# Fitting a minibinder to a DUF1269 protein

A tyrosine sits in a loop at the start of our target, just ahead of a strand rich in isoleucine and valine. The target is a DUF1269 domain-containing protein from Microthrix, possibly just one domain of it, and the binder has 84 residues. All structures and shifts in binding here come from computation, not experiment.

Target: MGYGPIEIIVVVFEGYQFTGEILPELKRLVDTGTITIIDGVFVRKDADGSITSQELDELTDDQNARALIDVLERVDALVSDEDIAELANEMEPGTAAALLAFEHTWAKPFQAAIVASGGKLRANVRVPGSVADEVFAAITELDS

Starting binder: SKKKMLLNIFKRFLRLFKDDSAEEILDVVIDLLLNVKDNEVISKRVAGFDIEVDRDGDIYIISITKDGYILRIIIKESFKKGLQ

Co-folded model of the target and the binder:
Amino acid sequence: MGYGPIEIIVVVFEGYQFTGEILPELKRLVDTGTITIIDGVFVRKDADGSITSQELDELTDDQNARALIDVLERVDALVSDEDIAELANEMEPGTAAALLAFEHTWAKPFQAAIVASGGKLRANVRVPGSVADEVFAAITELDS
Amino acid sequence: SKKKMLLNIFKRFLRLFKDDSAEEILDVVIDLLLNVKDNEVISKRVAGFDIEVDRDGDIYIISITKDGYILRIIIKESFKKGLQ
Repeated sequence: MGYGPIEIIVVVFEGYQFTGEILPELKRLVDTGTITIIDGVFVRKDADGSITSQELDELTDDQNARALIDVLERVDALVSDEDIAELANEMEPGTAAALLAFEHTWAKPFQAAIVASGGKLRANVRVPGSVADEVFAAITELDS
Repeated sequence: SKKKMLLNIFKRFLRLFKDDSAEEILDVVIDLLLNVKDNEVISKRVAGFDIEVDRDGDIYIISITKDGYILRIIIKESFKKGLQ
């Protein structure tokens, strides 16, 4: 496989504020080549219980992700209208959710370098978000 | 039900591997959710998948990983309570 790690996220938000801040950040990550969005939808449940959904078509890179999209479609792993309805049924009124599938494109050169050195990636080590934030802040200051 | 929703998500993810262990994975995920302490990460490997639950207050992050594919589900305490 020539892909970086593929992640499928399901996030349930409280309040609409979080969805408004997330779209610009997703666009930044796509524009910098950090991630490649394969599929995505935002779902909103209004206070009266009505459901709206918004596809992330403008952020999806169909050409670069075509092979992954074809695989997901073939095995029926993409989100369906039925899945959205089931998620919406479990959501509280006045909340939102996101379903997102993407490649960690940033990881591809790192994985390639490990393989080229005769190594093999054998572990996923998870760093707590607060530690990761401190590391990223330090890296950003060095680049300035 | 919330259990059914998670089971369907797991089944769709597992189709990438032509694997039908979704109910076994659900049982493990529920067990991890019930046992994880605040500010703790606990994990288990089952059916070739690495399963991890990370808790920060009332937020729970479930991660299921195999072969460079990651399913990540983020829920709150109220959703977790509905899994019983």

Each design changes the template, our best binder so far. The first template has no reliable modelled pose.

## 1. M5->Y and L34->F

Problem: What do aromatic rings in the binder's first two helices do?

Solution: They are predicted to improve binding, and this becomes the template. A pose emerges with Y5 against the target's hydrophobic V12 and L87, while F34 makes no consistent contact. Neither change is tried alone here, so the credit is unassigned.

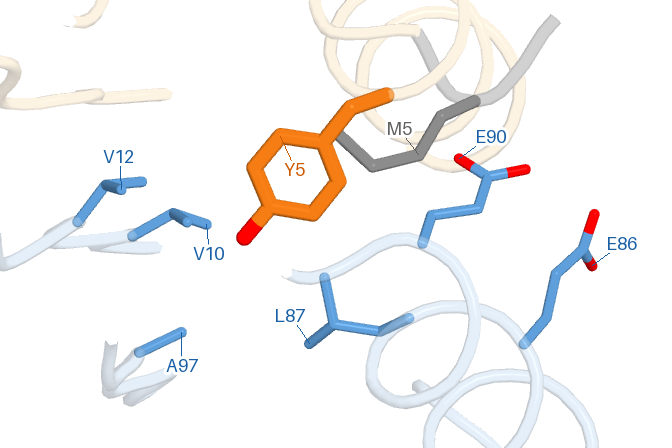
M5->Y near target V12, L87 and E90, with the old side chain gray, the new one orange and the target blue. These views use one predicted model apiece and draw its polar contacts as dashes; some don't hold up in repeat predictions, and the text doesn't count them.

## 2. G68->N

Problem: What happens when a binder loop glycine gains an amide?

Solution: This is predicted to strengthen binding greatly, giving a new template. N68 keeps glycine's backbone hydrogen bond with target I6 and adds bonds to Q111 and the backbone of Y3 and G4. The amide probably anchors the loop by satisfying exposed polar groups.

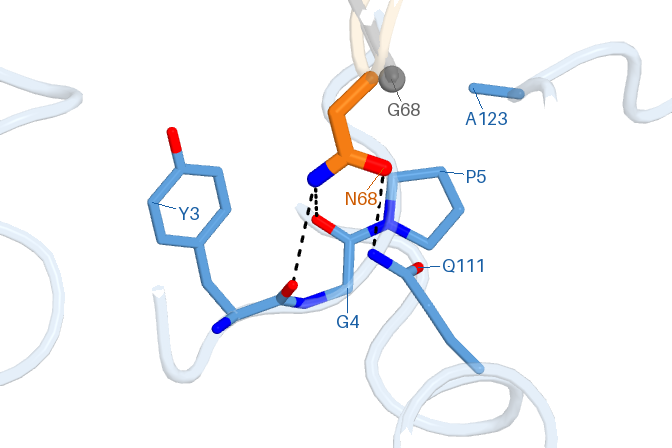
G68->N beside target Y3, G4 and Q111.

## 3. Y5->M

Problem: How does restoring methionine in the first helix compare?

Solution: It is predicted to be harmless, and the template stays. M5 retains target L87 and E90 but loses V12 and M91, while binder R12 gains hydrogen bonds to the target backbone. The ring appears dispensable.

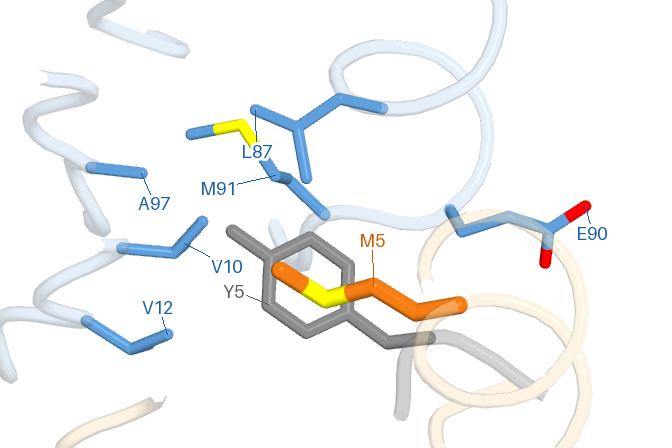
Y5->M among target V12, L87, E90 and M91.

## 4. Y69->N and L71->E

Problem: Can the binder's fourth strand take polar side chains?

Solution: The pair is predicted to impair binding severely and is dropped. Y69 and L71 rest on target I6 and I8 in the template, and the variant has no dependable pose. An amide and a charge likely suit these isoleucines poorly, though either could be responsible.

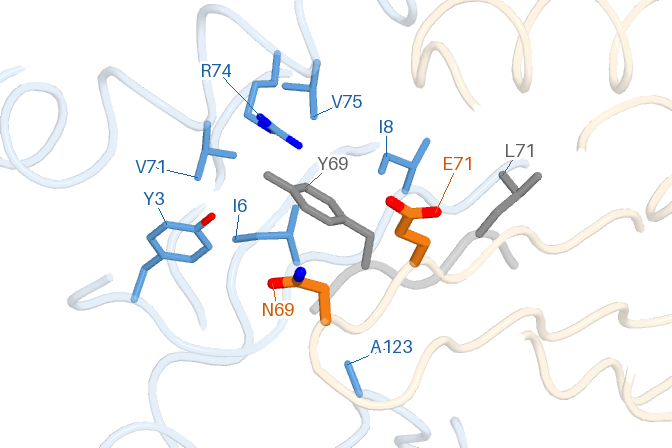
Y69->N and L71->E laid onto the earlier pose, near target I6 and I8.

## 5. I9->L and L16->Y

Problem: What about reshaping two hydrophobic residues of the first helix?

Solution: The predicted effect is negative, so the template stands. L9 keeps target V10 but loses L87, and Y16 meets V75 as leucine does. Binder I73 also loses target V10. Looser packing may be the cost, but the changes are not separated.

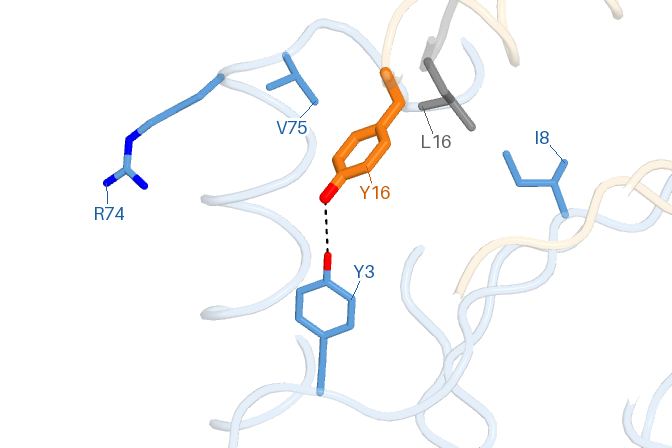
L16->Y near target R74 and V75.

## 6. L16->I and I74->A

Problem: How do a branched helix residue and a smaller strand residue fare?

Solution: They are predicted to weaken binding and are discarded. Position 16 shifts from target V75 to R74. A74 preserves the backbone bonds with target V10 and V12 but loses isoleucine's packing on I9 and V11, plausibly part of the penalty.

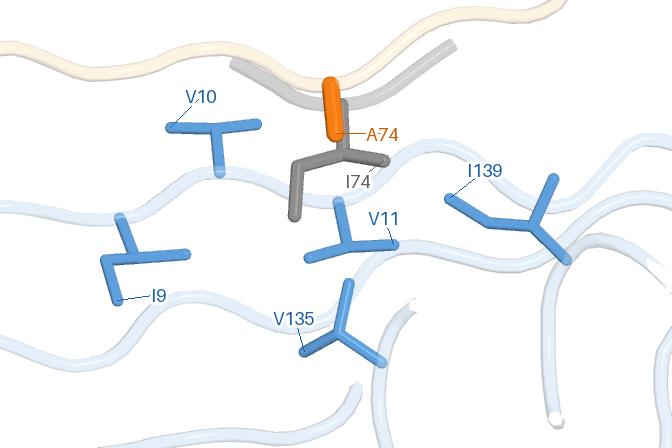
I74->A facing target I9, V10 and V11.

## 7. K76->P

Problem: What does proline do late in the fourth strand?

Solution: Predicted binding is about the same, and the template is unchanged. K76 has no stable partner here, whereas P76 lies against target V12 and E14. The added contact brings no evident benefit.

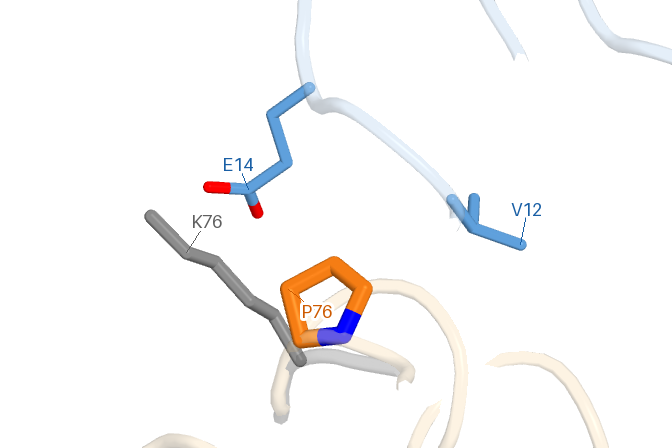
K76->P beside target V12 and E14.

## 8. L16->R

Problem: Can this helix position carry a charge?

Solution: The change is predicted to be neutral and is not adopted. Leucine's contact with target V75 gives way to arginine grazing D76 and A77, suggesting that the V75 contact is not essential.

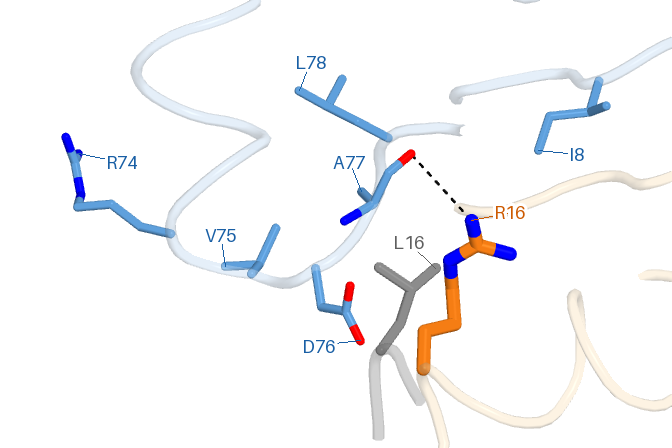
L16->R near target V75, D76 and A77.

## 9. N8->V and D54->E

Problem: What comes of a valine in the first helix and a longer acid in the second strand?

Solution: Together they are predicted to be helpful, and the template takes both. N8 only brushes target E86, but V8 nestles against E86 and L87, probably extending the hydrophobic face. E54 keeps the salt bridge to target R126, and binder R12 gains bonds to the backbone of target D76 and L78. Neither change is isolated.

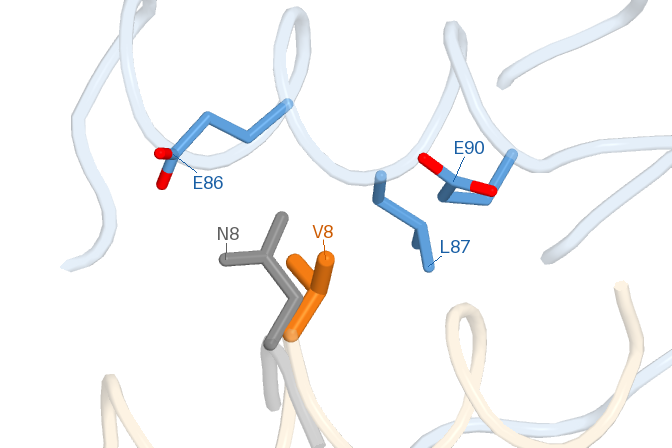
N8->V against target E86, L87 and E90.

## 10. Y5->R

Problem: How does arginine fare at helix position 5?

Solution: Its predicted effect is strongly negative, so Y5 stays. Tyrosine covers target V12, L87, E90 and M91, while arginine yields no reliable pose. Despite nearby acids, this patch seems too hydrophobic for a charge.

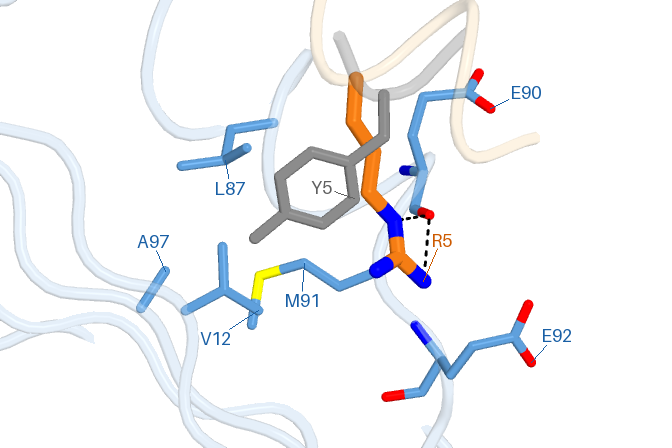
Y5->R among target V12, L87, E90 and M91.

## 11. Y5->H, E54->V, I74->R and S78->K

Problem: What if the first helix, two strands and the last helix change together?

Solution: The set is predicted to be very harmful and is rejected. No trustworthy pose remains. It replaces the hydrophobic contacts of Y5 and I74 with polar groups, removes the acid facing target R126, and alters a residue skimming target E14. The blame cannot be apportioned.

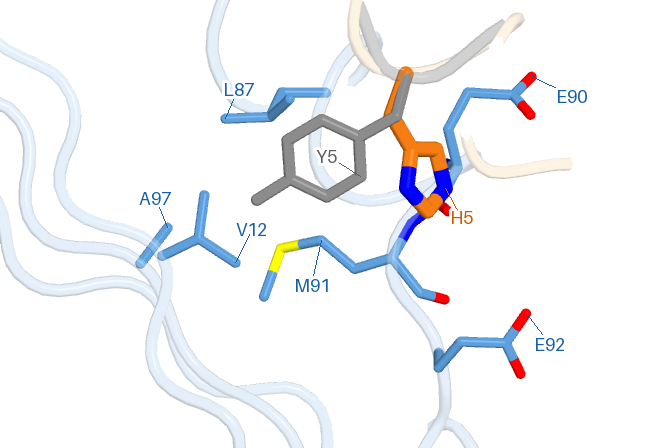
Y5->H laid onto the earlier pose, near target V12, L87 and M91.

## 12. L16->M

Problem: Does a flexible hydrophobic residue matter at position 16?

Solution: Little change in binding is predicted, and the template holds. L16 now touches target A77, and M16 reaches V75 as well. As with arginine, the position looks tolerant.

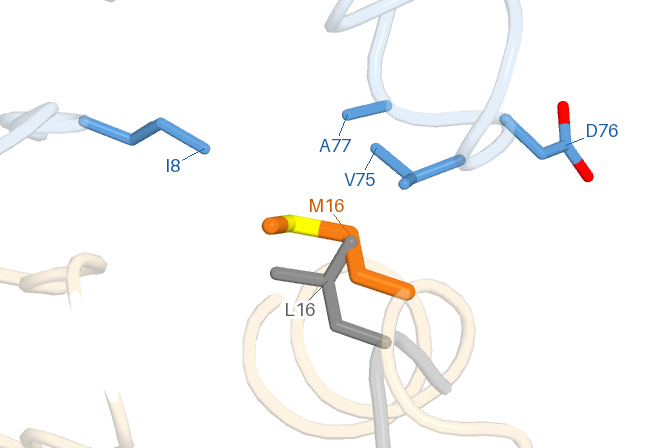
L16->M beside target V75 and A77.

## 13. R12->H and Y69->W

Problem: What follows from histidine in the first helix and tryptophan in the fourth strand?

Solution: The pair is predicted to be harmless but is not kept. R12 forms salt bridges with target D76 and D83 and bonds to nearby backbone, whereas H12 just grazes D83. W69 keeps target I6 but loses the hydrogen bond to Y3. The contacts do not explain why these losses cost so little.

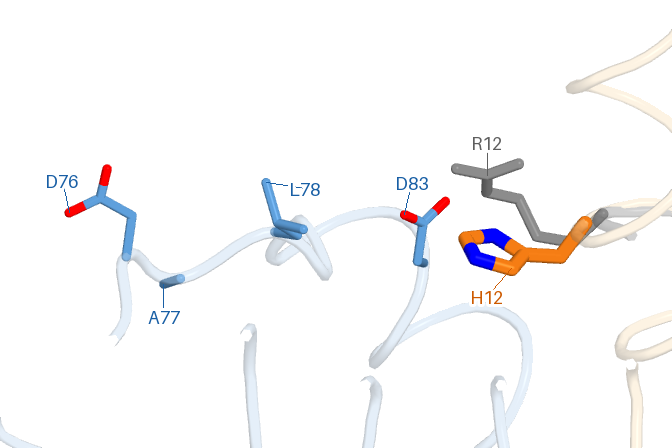
R12->H near target D76, L78 and D83.

## 14. Y5->L and I70->V

Problem: How do smaller hydrophobic residues behave in the helix and strand?

Solution: The predicted effect is neutral, leaving the template in place. L5 covers the same target residues as tyrosine. V70 keeps the backbone bonds with target I6 and I8 and the contact with E7, trading A123 for N124. Both swaps seem to preserve what matters.

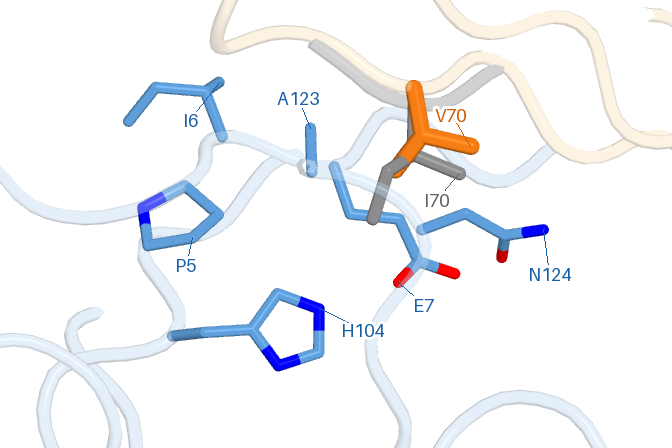
I70->V near target E7, A123 and N124.

## 15. K76->H

Problem: What does histidine do at strand position 76?

Solution: It is predicted to impair binding and is set aside. In this template K76 forms a salt bridge with target D143, while H76 leans on E14 instead. Losing the bridge may contribute, though the earlier template has no such bridge and accepts proline, so histidine's own fit could matter.

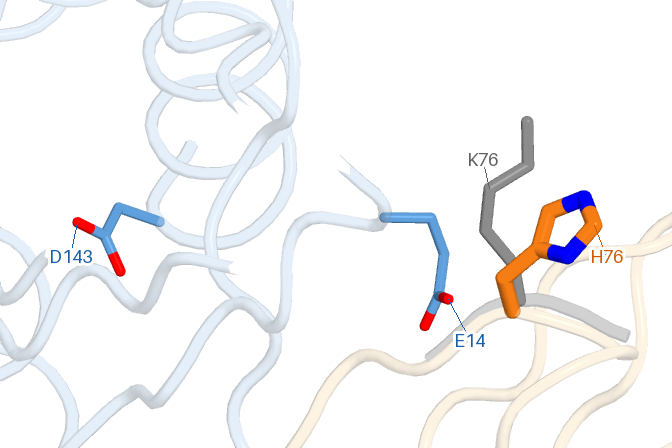
K76->H with target E14 and D143.

## 16. K2->P, Y5->M, L16->R and K76->P

Problem: What happens when proline near the binder's start joins three previously tried changes?

Solution: The combination is predicted to strengthen binding and becomes the template. P2 trades a salt bridge with target E92 for packing, and binder S1 gains backbone hydrogen bonds with target E90 and E92. M5 contacts target L87, E90 and M91, R16 moves to V75 and D76, and P76 swaps D143 for V12.

Proline may steady the start of the helix. However, the other changes were neutral alone only on an earlier template, so P2 cannot claim the gain.

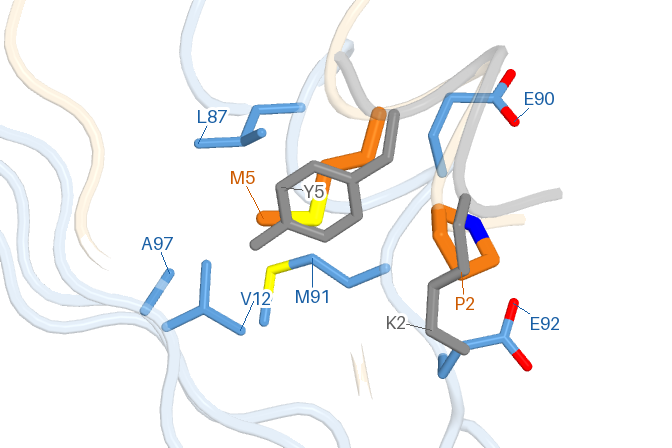
Y5->M and K2->P near target L87, E90, M91 and E92.

## What this target wants

Design 16 is the best overall, with a confidently modelled interface and far better predicted binding than the start. It carries K2->P, N8->V, L16->R, L34->F, D54->E, G68->N and K76->P.

Final binder: SPKKMLLVIFKRFLRRFKDDSAEEILDVVIDLLFNVKDNEVISKRVAGFDIEVERDGDIYIISITKDNYILRIIIPESFKKGLQ

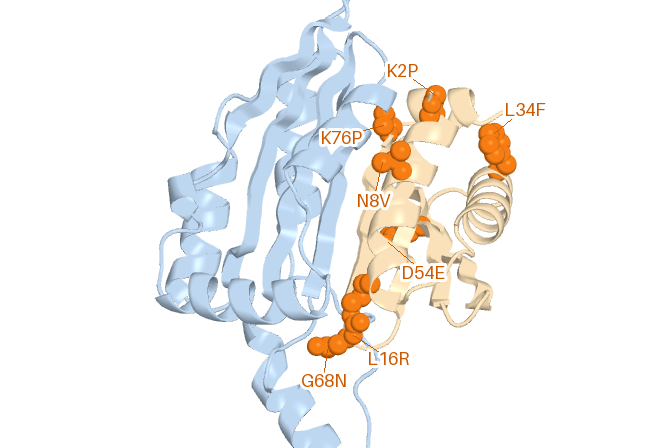
The final complex, with the target pale blue, the binder pale orange and side chains that differ from the start as orange spheres.

The predictions favor a binder strand whose positions 68, 70, 72 and 74 pair with the target backbone from I6 to V12. Asparagine at 68, bonding to the target's opening loop, is the clearest single gain. Hydrophobic side chains at 69, 71 and 74 appear to suit target I6, I8, I9 and V11.

They also favor a hydrophobic helix face around target L87, with methionine, tyrosine or leucine at binder position 5, valine at 8 and isoleucine at 9. Around this core, binder acids pair with target R122 and R126, and binder arginines with D76 and D83, although R12 seems replaceable. Position 16 accepts leucine, methionine or arginine.

The predictions argue against arginine at 5 and histidine at 76. Less certainly, since these changes come in groups, they discourage polar residues at 69 and 71 and a small or charged one at 74.